# Antibody Fv design against a Paracoccaceae SPOR domain

The target was a SPOR domain-containing protein from Paracoccaceae, and the sequence used may represent a single domain of it. The binding site spanned helices, strands and the loops beside them.

Target sequence: MQIGIFSVEANANRAVDTLKKAGVTASARKETTQGKTWWSVTATGPAPRDALLAKVKGLGFTDAYLIR

Starting Fv, heavy chain (HC) and light chain (LC): VH: EVQLVESGGGLVQPGGSLRLSCAASGFTISSYDMHWVRQATGKGLEWVSGIDTYGYRQYPDSVKGRFTISRENAKNSLYLQMNSLRAGDTAVYYCARATPPSIDGAREMAVWGQGTTVTVSS VL: DIQMTQSPSTLSASVGDRVTITCRASQSVLENLAWYQQKPGKAPKLLIYKITNLHSGVPSRFSGSGSGTEFTLTISSLQPDDFATYYCKQKFKLTTFGQGTKVEIK

A model of the two together, with the target as the first chain:
């Protein structure tokens, strides 16, 4: 599940911390594409993906979407 | 050509109900996050509902429990069912479509209709 | 709900002026900040998303900056087409607009 894309590492880390406090496994990954650096935050969990997505959107990550 | 056309506004008494419609053309409505935004005369913009591509619906406290957003894919249309209307719900109501996801990850309201007017008055 | 407070509420300026509008959030909205322009009788138009990114077709005289709870929209050289009302908007948790800043001709 893609949570969000951030231009600043501190914001990505804050997003991960918010998810962790809510019991959602999350990580941030630094990406470089065509010279542009950004931070991808992804999450996983044991809950059904629809329930996990609703939880993540309720935490404030309204642009979150399911990957594969 | 992408277009949104709102309808269903009118005069209604307090406690009444209205259903607003938003007809979409030039795109498939189920493929985008969709929103309703209202504006009272001489006032600022107020977001009143959103529905994402998964059917997740959101409302601010000011309308939660009274308003329901929905879409009908067969008619390529978005709806706002408004119940228990109050004088404070008097406004122009806009339908808006979000941008598609990008590498920047933002989905902001880039396509708007012309608005439909709701007047709640006794 | 996250409250968004704009300043000033009204701003008088001349063509060619540098215009700065400030938006303050009641709590951090991370990078989920956008700016919209609205002219009387018209629907709003998206200007800037994710604090600094210009929407397609927006003139480069518009720029955004800020972080966390404090955000700024700048018009480097005001043009006649820029007399309008400007709204900031957050989309962290729910969605909330600022109260608006009207930019008027001096």
């Amino acid at each position: 599940m893609q949570i969000g894309i951030f231009s600043v590492e501190a914001n990505a880390n804050r997003a991960v911390d918010t998810l962790k406090k809510a019991g959602v496994t999350a990580s941030a990954r630094k990406e470089t594409t065509q010279g542009k650096t950004w931070w991808s935050v992804t999450a996983t969990g044991p809950a059904p993906r629809d329930a996990l997505l609703a939880k993540v959107k309720g935490l404030g990550f309204t642009d979150a979407y399911l990957i594969r | 050509e992408v277009q949104l056309v709102e309808s269903g506004g009118g005069l209604v008494q307090p406690g009444g109900s209205l259903r607003l419609s938003c007809a979409a053309s030039g795109f498939t409505i189920s493929s985008y996050d969709m929103h309703w935004v209202r504006q009272a005369t001489g006032k600022g913009l107020e977001w009143v509902s959103g529905i994402d591509t998964y059917g997740y619906r959101q409302y601010p406290d000011s309308v939660k429990g009274r308003f329901t957003i929905s879409r009908e894919n067969a008619k390529n249309s978005l709806y706002l069912q408004m119940n228990s209307l109050r004088a404070g719900d008097t406004a122009v109501y806009y339908c808006a479509r979000a941008t598609p996801p990008s590498i920047d990850g933002a989905r902001e309201m880039a396509v708007w209709g012309q608005g439909t007017t709701v007047t709640v008055s006794s | 709900d996250i409250q968004m407070t704009q300043s000033p509420s009204t701003l008088s300026a001349s063509v060619g002026d540098r215009v700065t509008i400030t938006c303050r959030a009641s709590q951090s909205v991370l990078e989920n900040l956008a700016w919209y322009q609205q002219k009387p009788g018209k629907a709003p138009k998206l200007l800037i998303y994710k604090i600094t990114n210009l929407h397609s077709g927006v003139p480069s005289r518009f720029s955004g900056s800020g972080s966390g709870t404090e955000f700024t929209l700048t018009i480097s050289s005001l043009q006649p087409d820029d007399f309008a009302t400007y709204y900031c908007k957050q989309k962290f948790k729910l969605t909330t607009f600022g109260q608006g800043t009207k930019v008027e001709i001096k």

On the target, the site included F6 on a strand, N11, R14 and K57 on helices, and a loop carrying G60, F61, T62 and D63. Binder residues are marked HC or LC and numbered sequentially along each chain. Every structure and every change in binding described here was computed, and none was measured. Each candidate was made from the working design, the best one up to that point, and compared with it.

## 1. LC L30D and LC F92A

The candidate with LC L30D and LC F92A was predicted to bind much more weakly than the starting Fv. LC L30 had rested against target F6 and R14, and LC F92 against target G60 and F61. Losing both hydrophobic side chains was a plausible cause, but the complex could not be modelled reliably enough to show new contacts.

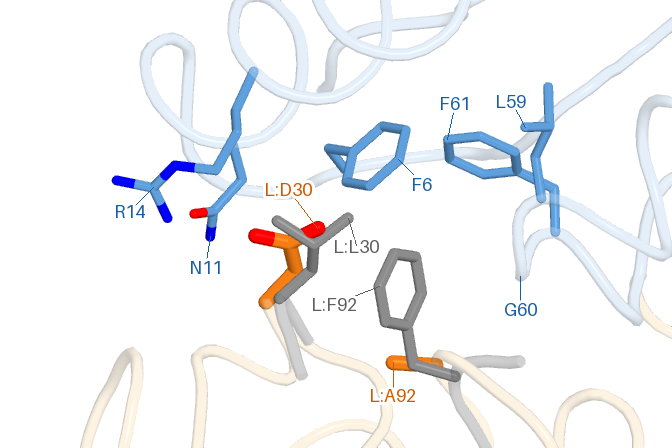
LC L30D and LC F92A laid onto the earlier pose near target F6, R14, G60 and F61, with old side chains gray, new ones orange and target residues blue. Throughout, dashed lines are the polar contacts of just the one model drawn; a bond that most other predictions lack is treated as absent in the text.

## 2. HC I103V and LC N32Y

HC I103V with LC N32Y gave much higher predicted affinity, and both mutations entered the working design. LC N32 had only grazed target G60, whereas the tyrosine packed against target F6, F61 and D63. HC V103 gave up the isoleucine's contact with target W38, and HC R107 lost its salt bridge to target D63. The new aromatic packing probably outweighed these losses, although neither mutation was tested alone.

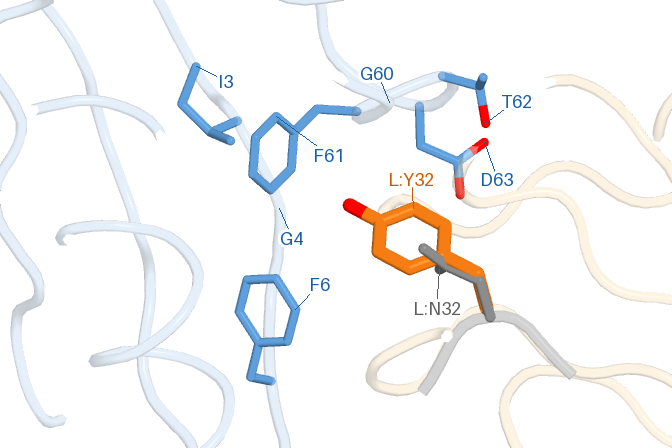
LC N32Y with target F6, G60, F61 and D63.

## 3. HC D33E and HC G105D

Combining HC D33E and HC G105D made a far poorer predicted binder. The longer HC E33 brought its negative charge close to target D63, which suggested repulsion. HC D105 found no stable contact where the glycine had brushed target I5 and D63.

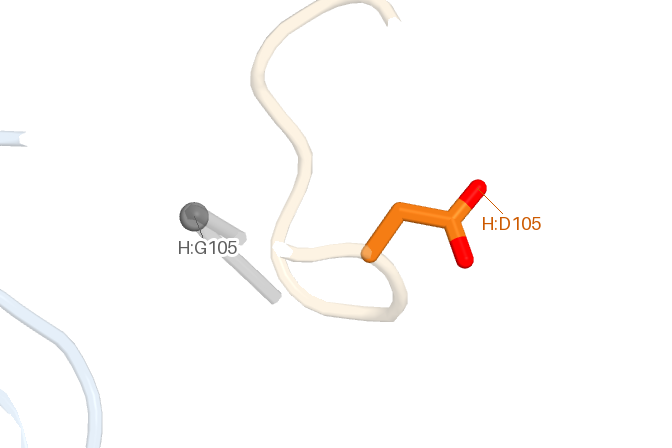
HC G105D, with the old binder laid onto the new pose and no target residue near enough to draw.

## 4. HC D104I and LC K91L

With HC D104I and LC K91L, predicted affinity was much lower. LC K91 had formed a salt bridge with target D63 and a backbone hydrogen bond to target T62, while the leucine merely lay against T62. HC I104 reached target W38 and HC R107 regained its salt bridge to D63, but these gains apparently did not compensate.

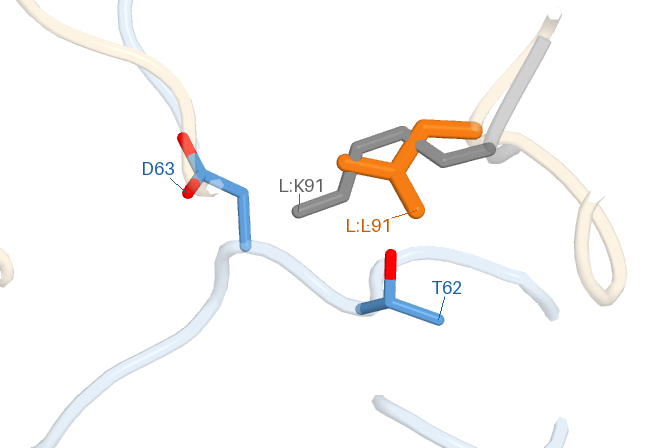
LC K91L beside target T62 and D63.

## 5. HC Y56F and LC F92Y

The pair HC Y56F and LC F92Y was predicted to bind far more weakly. One mutation removed a hydroxyl from the ring lying on target A54 and K57, and the other added one to the ring on target G60 and F61. No dependable pose emerged, so contacts could not explain why such small changes cost so much.

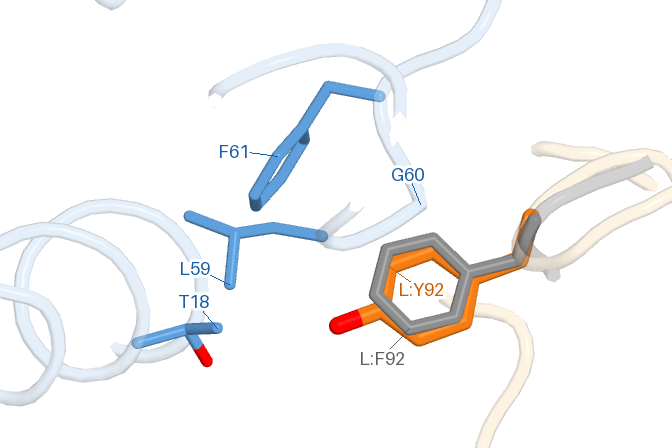
LC F92Y laid onto the earlier pose, with target T18, L59, G60 and F61.

## 6. LC S28V and LC N53Q

LC S28V and LC N53Q produced a better predicted binder, which became the working design. LC S28, hydrogen-bonded to target R14 at the start, no longer had a steady partner, and the valine packed against that arginine. LC Q53 lost the asparagine's faint contact with target K36. The added packing seemed the likelier source of the gain, though the two effects were not separated.

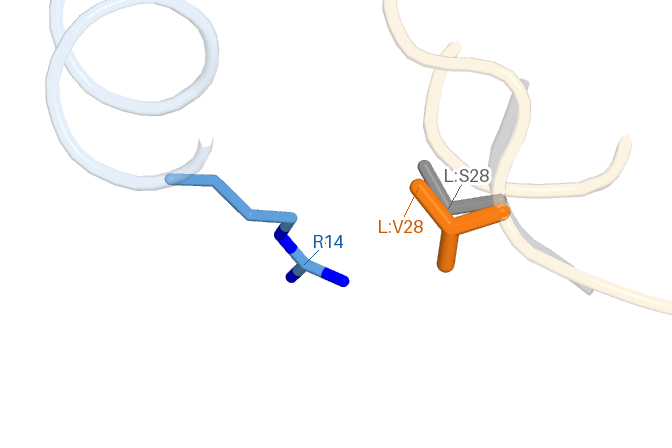
LC S28V beside target R14.

## 7. HC D52S and LC V28D

Predicted affinity was lower after HC D52S and LC V28D. HC S52 lost both the salt bridge and the packing that the aspartate had made with target K57. LC D28 replaced packing on target R14 with a salt bridge, while contacts from HC R107 to target T62 and from LC L30 to target N11 disappeared. A charge pair at R14 seemed insufficient to repay those losses.

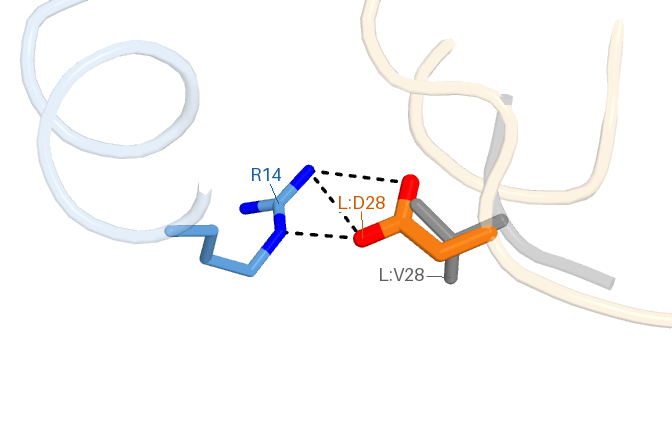
LC V28D beside target R14.

## 8. HC Y54E and LC Y32N

The candidate carrying HC Y54E and the reversion LC Y32N was a much poorer predicted binder. LC N32 could not maintain the packing against target F6, F61 and D63, consistent with the tyrosine having mattered in candidate 2. HC E54 formed a salt bridge with target R68, but it sat near the like charge of target D50 and lost a hydrogen bond to the target L66 backbone. Either mutation could have contributed.

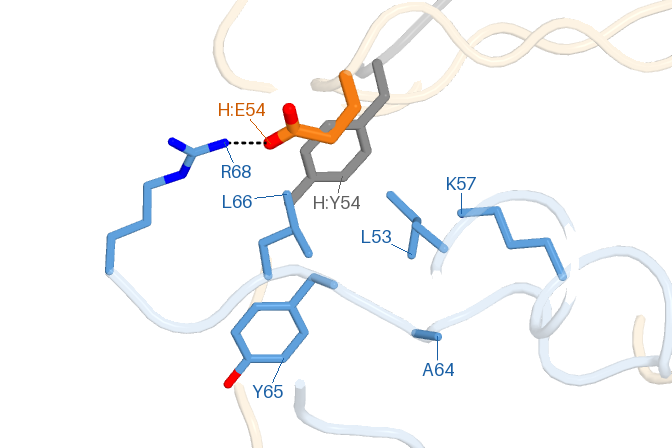
HC Y54E among target L53, K57, Y65, L66 and R68.

## 9. HC Y54D and HC Q58R

With HC Y54D and HC Q58R, the Fv was predicted to bind more tightly, and both were carried forward. HC D54 exchanged the tyrosine's contacts with target L53, Y65 and L66 for a salt bridge to target K57. HC R58 packed against target T62, which the glutamine had scarcely reached, although its charge lay near K57. HC Y56 also gained a hydrogen bond to the target G58 backbone. Together, these contacts apparently more than replaced the lost ring.

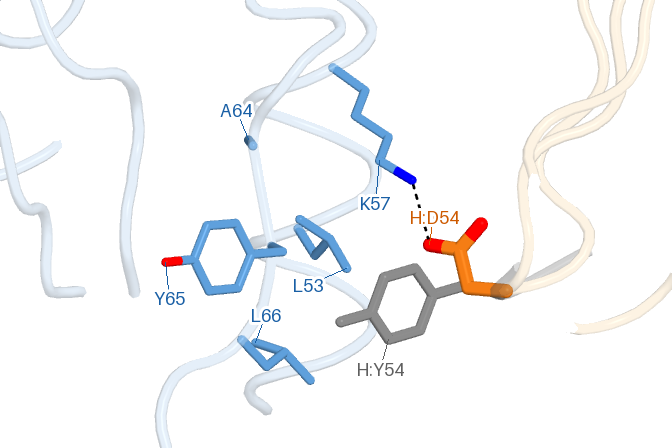
HC Y54D among target L53, K57, Y65 and L66.

## 10. HC R107Y and LC K50W

Introducing HC R107Y and LC K50W left predicted affinity far lower. HC R107 had hydrogen-bonded to the target backbone at T62 and D63, and LC K50 had done so at I5. The tyrosine instead lay against target D63 and Y65, and the tryptophan against target I5 and W38. Aromatic packing appeared to be a poor substitute where the target offered polar backbone groups.

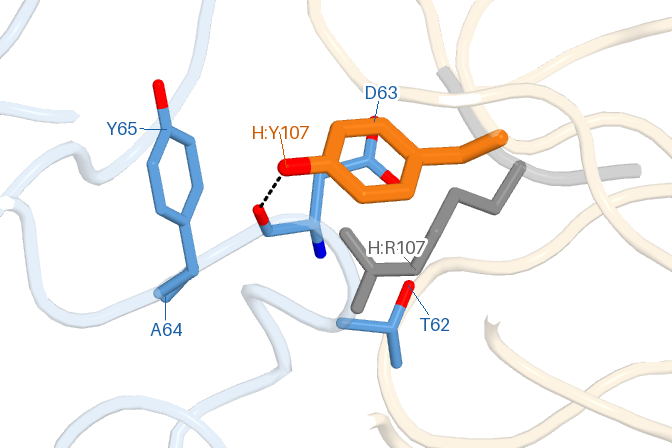
HC R107Y with target T62, D63, A64 and Y65.

## 11. HC D54E and HC D104P

HC D54E together with HC D104P was predicted to bind much more weakly. HC E54 kept the salt bridge to target K57 and added packing on target L53, while HC P104 lost only a glancing contact with target I5. Elsewhere, hydrogen bonds from HC Y56 to target G58 and from the HC R107 backbone to target D63 disappeared. The longer acid may have shifted its neighbours, or proline may have constrained CDR-H3.

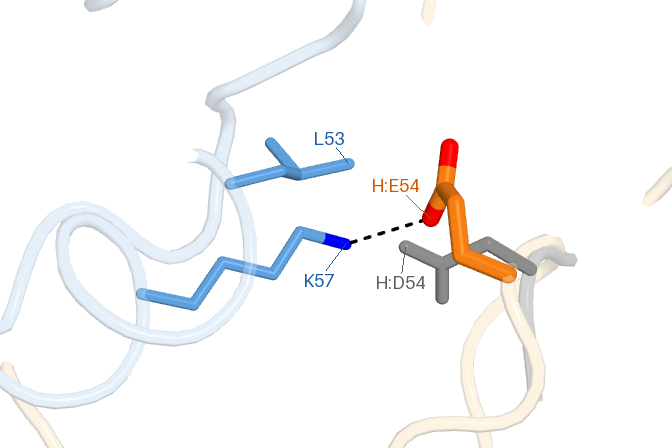
HC D54E beside target L53 and K57.

## 12. HC G105N and LC F92M

HC G105N and LC F92M yielded a poorer predicted binder. HC N105 added a hydrogen bond to the target D63 backbone and packing against target Y65. However, LC M92 retained target G60 without reaching F61, and LC Y32 came away from target F6. Loosening this aromatic cluster may have outweighed the heavy-chain additions.

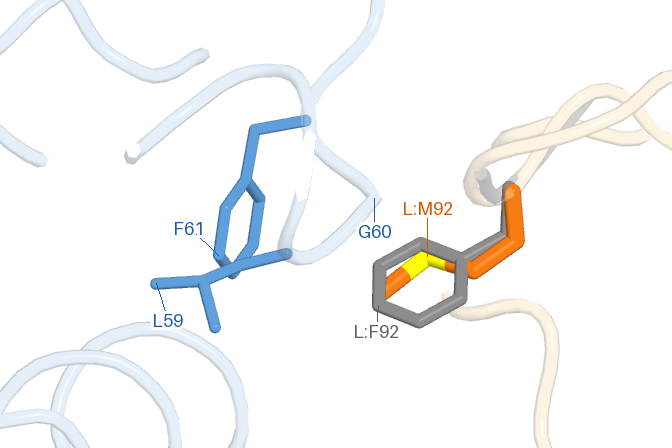
LC F92M with target L59, G60 and F61.

## 13. HC A106Y and HC R107H

For HC A106Y with HC R107H, predicted affinity was lower. Despite its size, HC Y106 only skimmed target D63, as the alanine had. HC H107 still packed against D63 but made none of the arginine's hydrogen bonds to that loop. As in candidate 10, their loss offered a likely explanation.

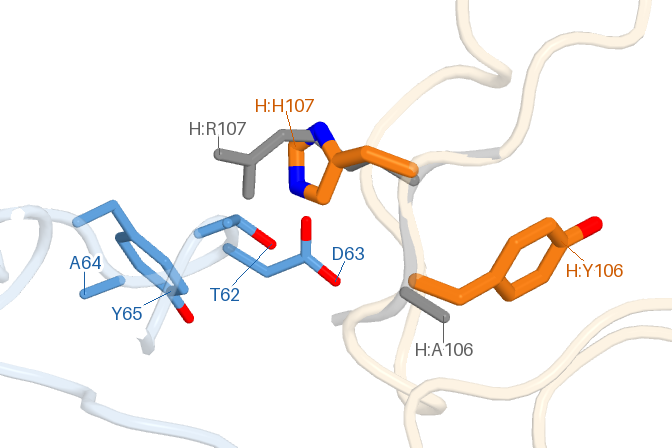
HC R107H and HC A106Y with target T62, D63, A64 and Y65.

## 14. HC D54Y and LC F92Y

The reversion HC D54Y, paired with LC F92Y, was predicted to bind more weakly. HC Y54 recovered its contacts with target L53, Y65 and L66 at the expense of the salt bridge to target K57. The HC Y56 bond to target G58 and the HC R58 packing on target T62 also went. LC Y92 kept the phenylalanine's contacts, so the visible losses lay in CDR-H2, although a cost from the added hydroxyl could not be excluded.

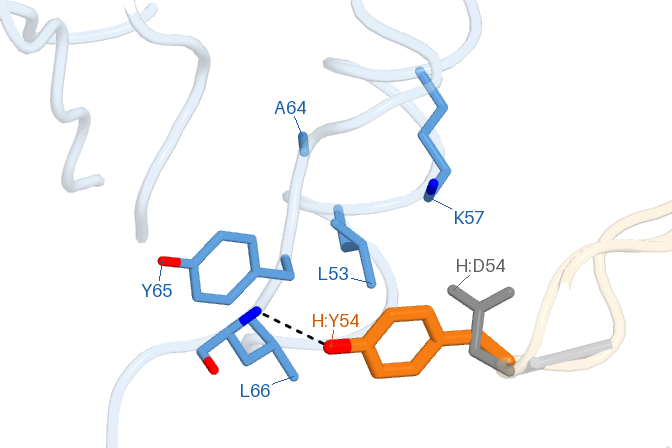
HC D54Y among target L53, K57, Y65 and L66.

## 15. HC Y56H and LC F92G

HC Y56H plus LC F92G made a much poorer predicted binder. HC H56 held none of the tyrosine's contacts with target A54, K57 and G58, and LC G92 had no side chain to cover target G60 and F61. LC Y32 also lost target F6 and F61, and LC K91 its hydrogen bond to target T62, suggesting that the disruption spread beyond the mutated positions.

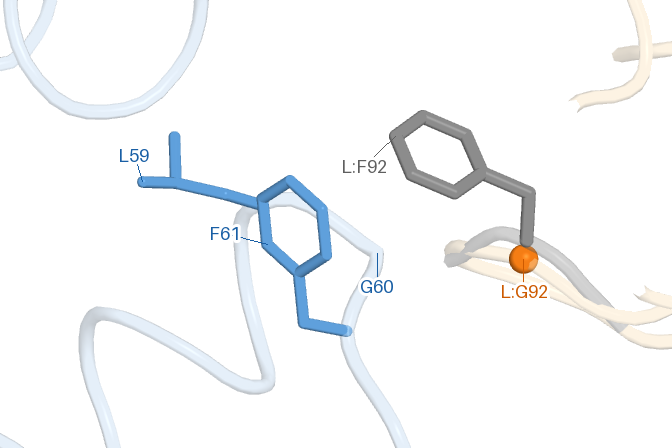
LC F92G with target L59, G60 and F61.

## 16. HC D54E and LC F92Q

After HC D54E and LC F92Q, predicted affinity was far lower. LC Q92 hydrogen-bonded to the target G60 backbone but lost contact with target F61. HC E54 again kept the salt bridge to target K57, while HC Y56 left target K57 and G58 for the backbone of target D50. Both HC D54E candidates thus lost the G58 bond, hinting that the length of the acid mattered.

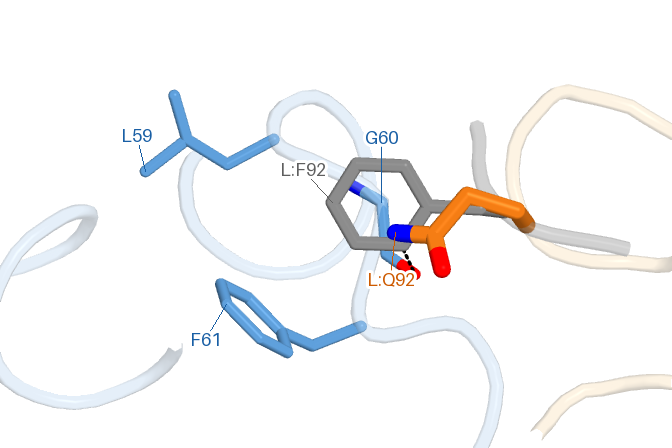
LC F92Q with target L59, G60 and F61.

## The resulting design and the target's preferences

Candidate 9 was the best design overall and was predicted to bind much more tightly than the starting Fv, with a confidently modelled interface. It carried HC Y54D, Q58R and I103V, and LC S28V, N32Y and N53Q.

Final sequence: VH: EVQLVESGGGLVQPGGSLRLSCAASGFTISSYDMHWVRQATGKGLEWVSGIDTDGYRRYPDSVKGRFTISRENAKNSLYLQMNSLRAGDTAVYYCARATPPSVDGAREMAVWGQGTTVTVSS VL: DIQMTQSPSTLSASVGDRVTITCRASQVVLEYLAWYQQKPGKAPKLLIYKITQLHSGVPSRFSGSGSGTEFTLTISSLQPDDFATYYCKQKFKLTTFGQGTKVEIK

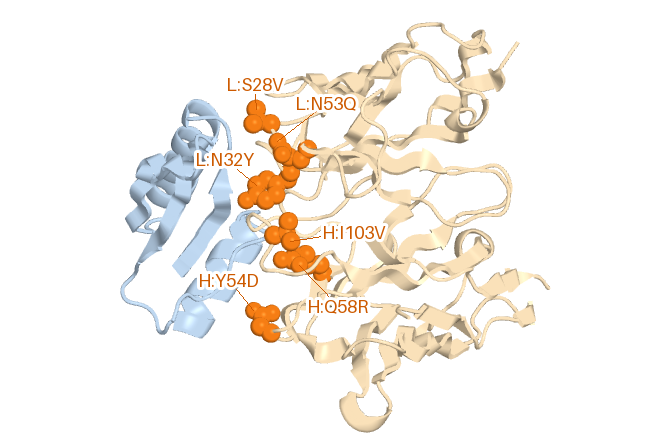
The whole final complex, with the target pale blue, the binder pale orange and side chains that differ from the start as orange spheres.

Because mutations always came in pairs, the preferences at single positions remained inferences. On the light chain, the predictions favored aromatic rings around target F6, G60 and F61, supplied by LC Y32 and LC F92. Every candidate that replaced LC F92 had lower predicted affinity, even with tyrosine. Nearby, LC L30 provided hydrophobic packing, and LC E31, which was never varied, hydrogen-bonded to target S7, V8 and N11. The case for LC V28 was less firm, since its packing on target R14 was not among the final contacts.

Around target K57, the predictions favored short acids at HC 52 and 54, with tyrosine at HC 56 and arginine at HC 58. Long basic side chains suited the other polar sites: HC R107 and LC K91 at target T62 and D63, and LC K50 at the target I5 backbone. The predictions argued against extending an acid toward target D63, lengthening HC D54, removing the light-chain rings at the interface, or trading hydrogen bonds to the target backbone for hydrophobic bulk.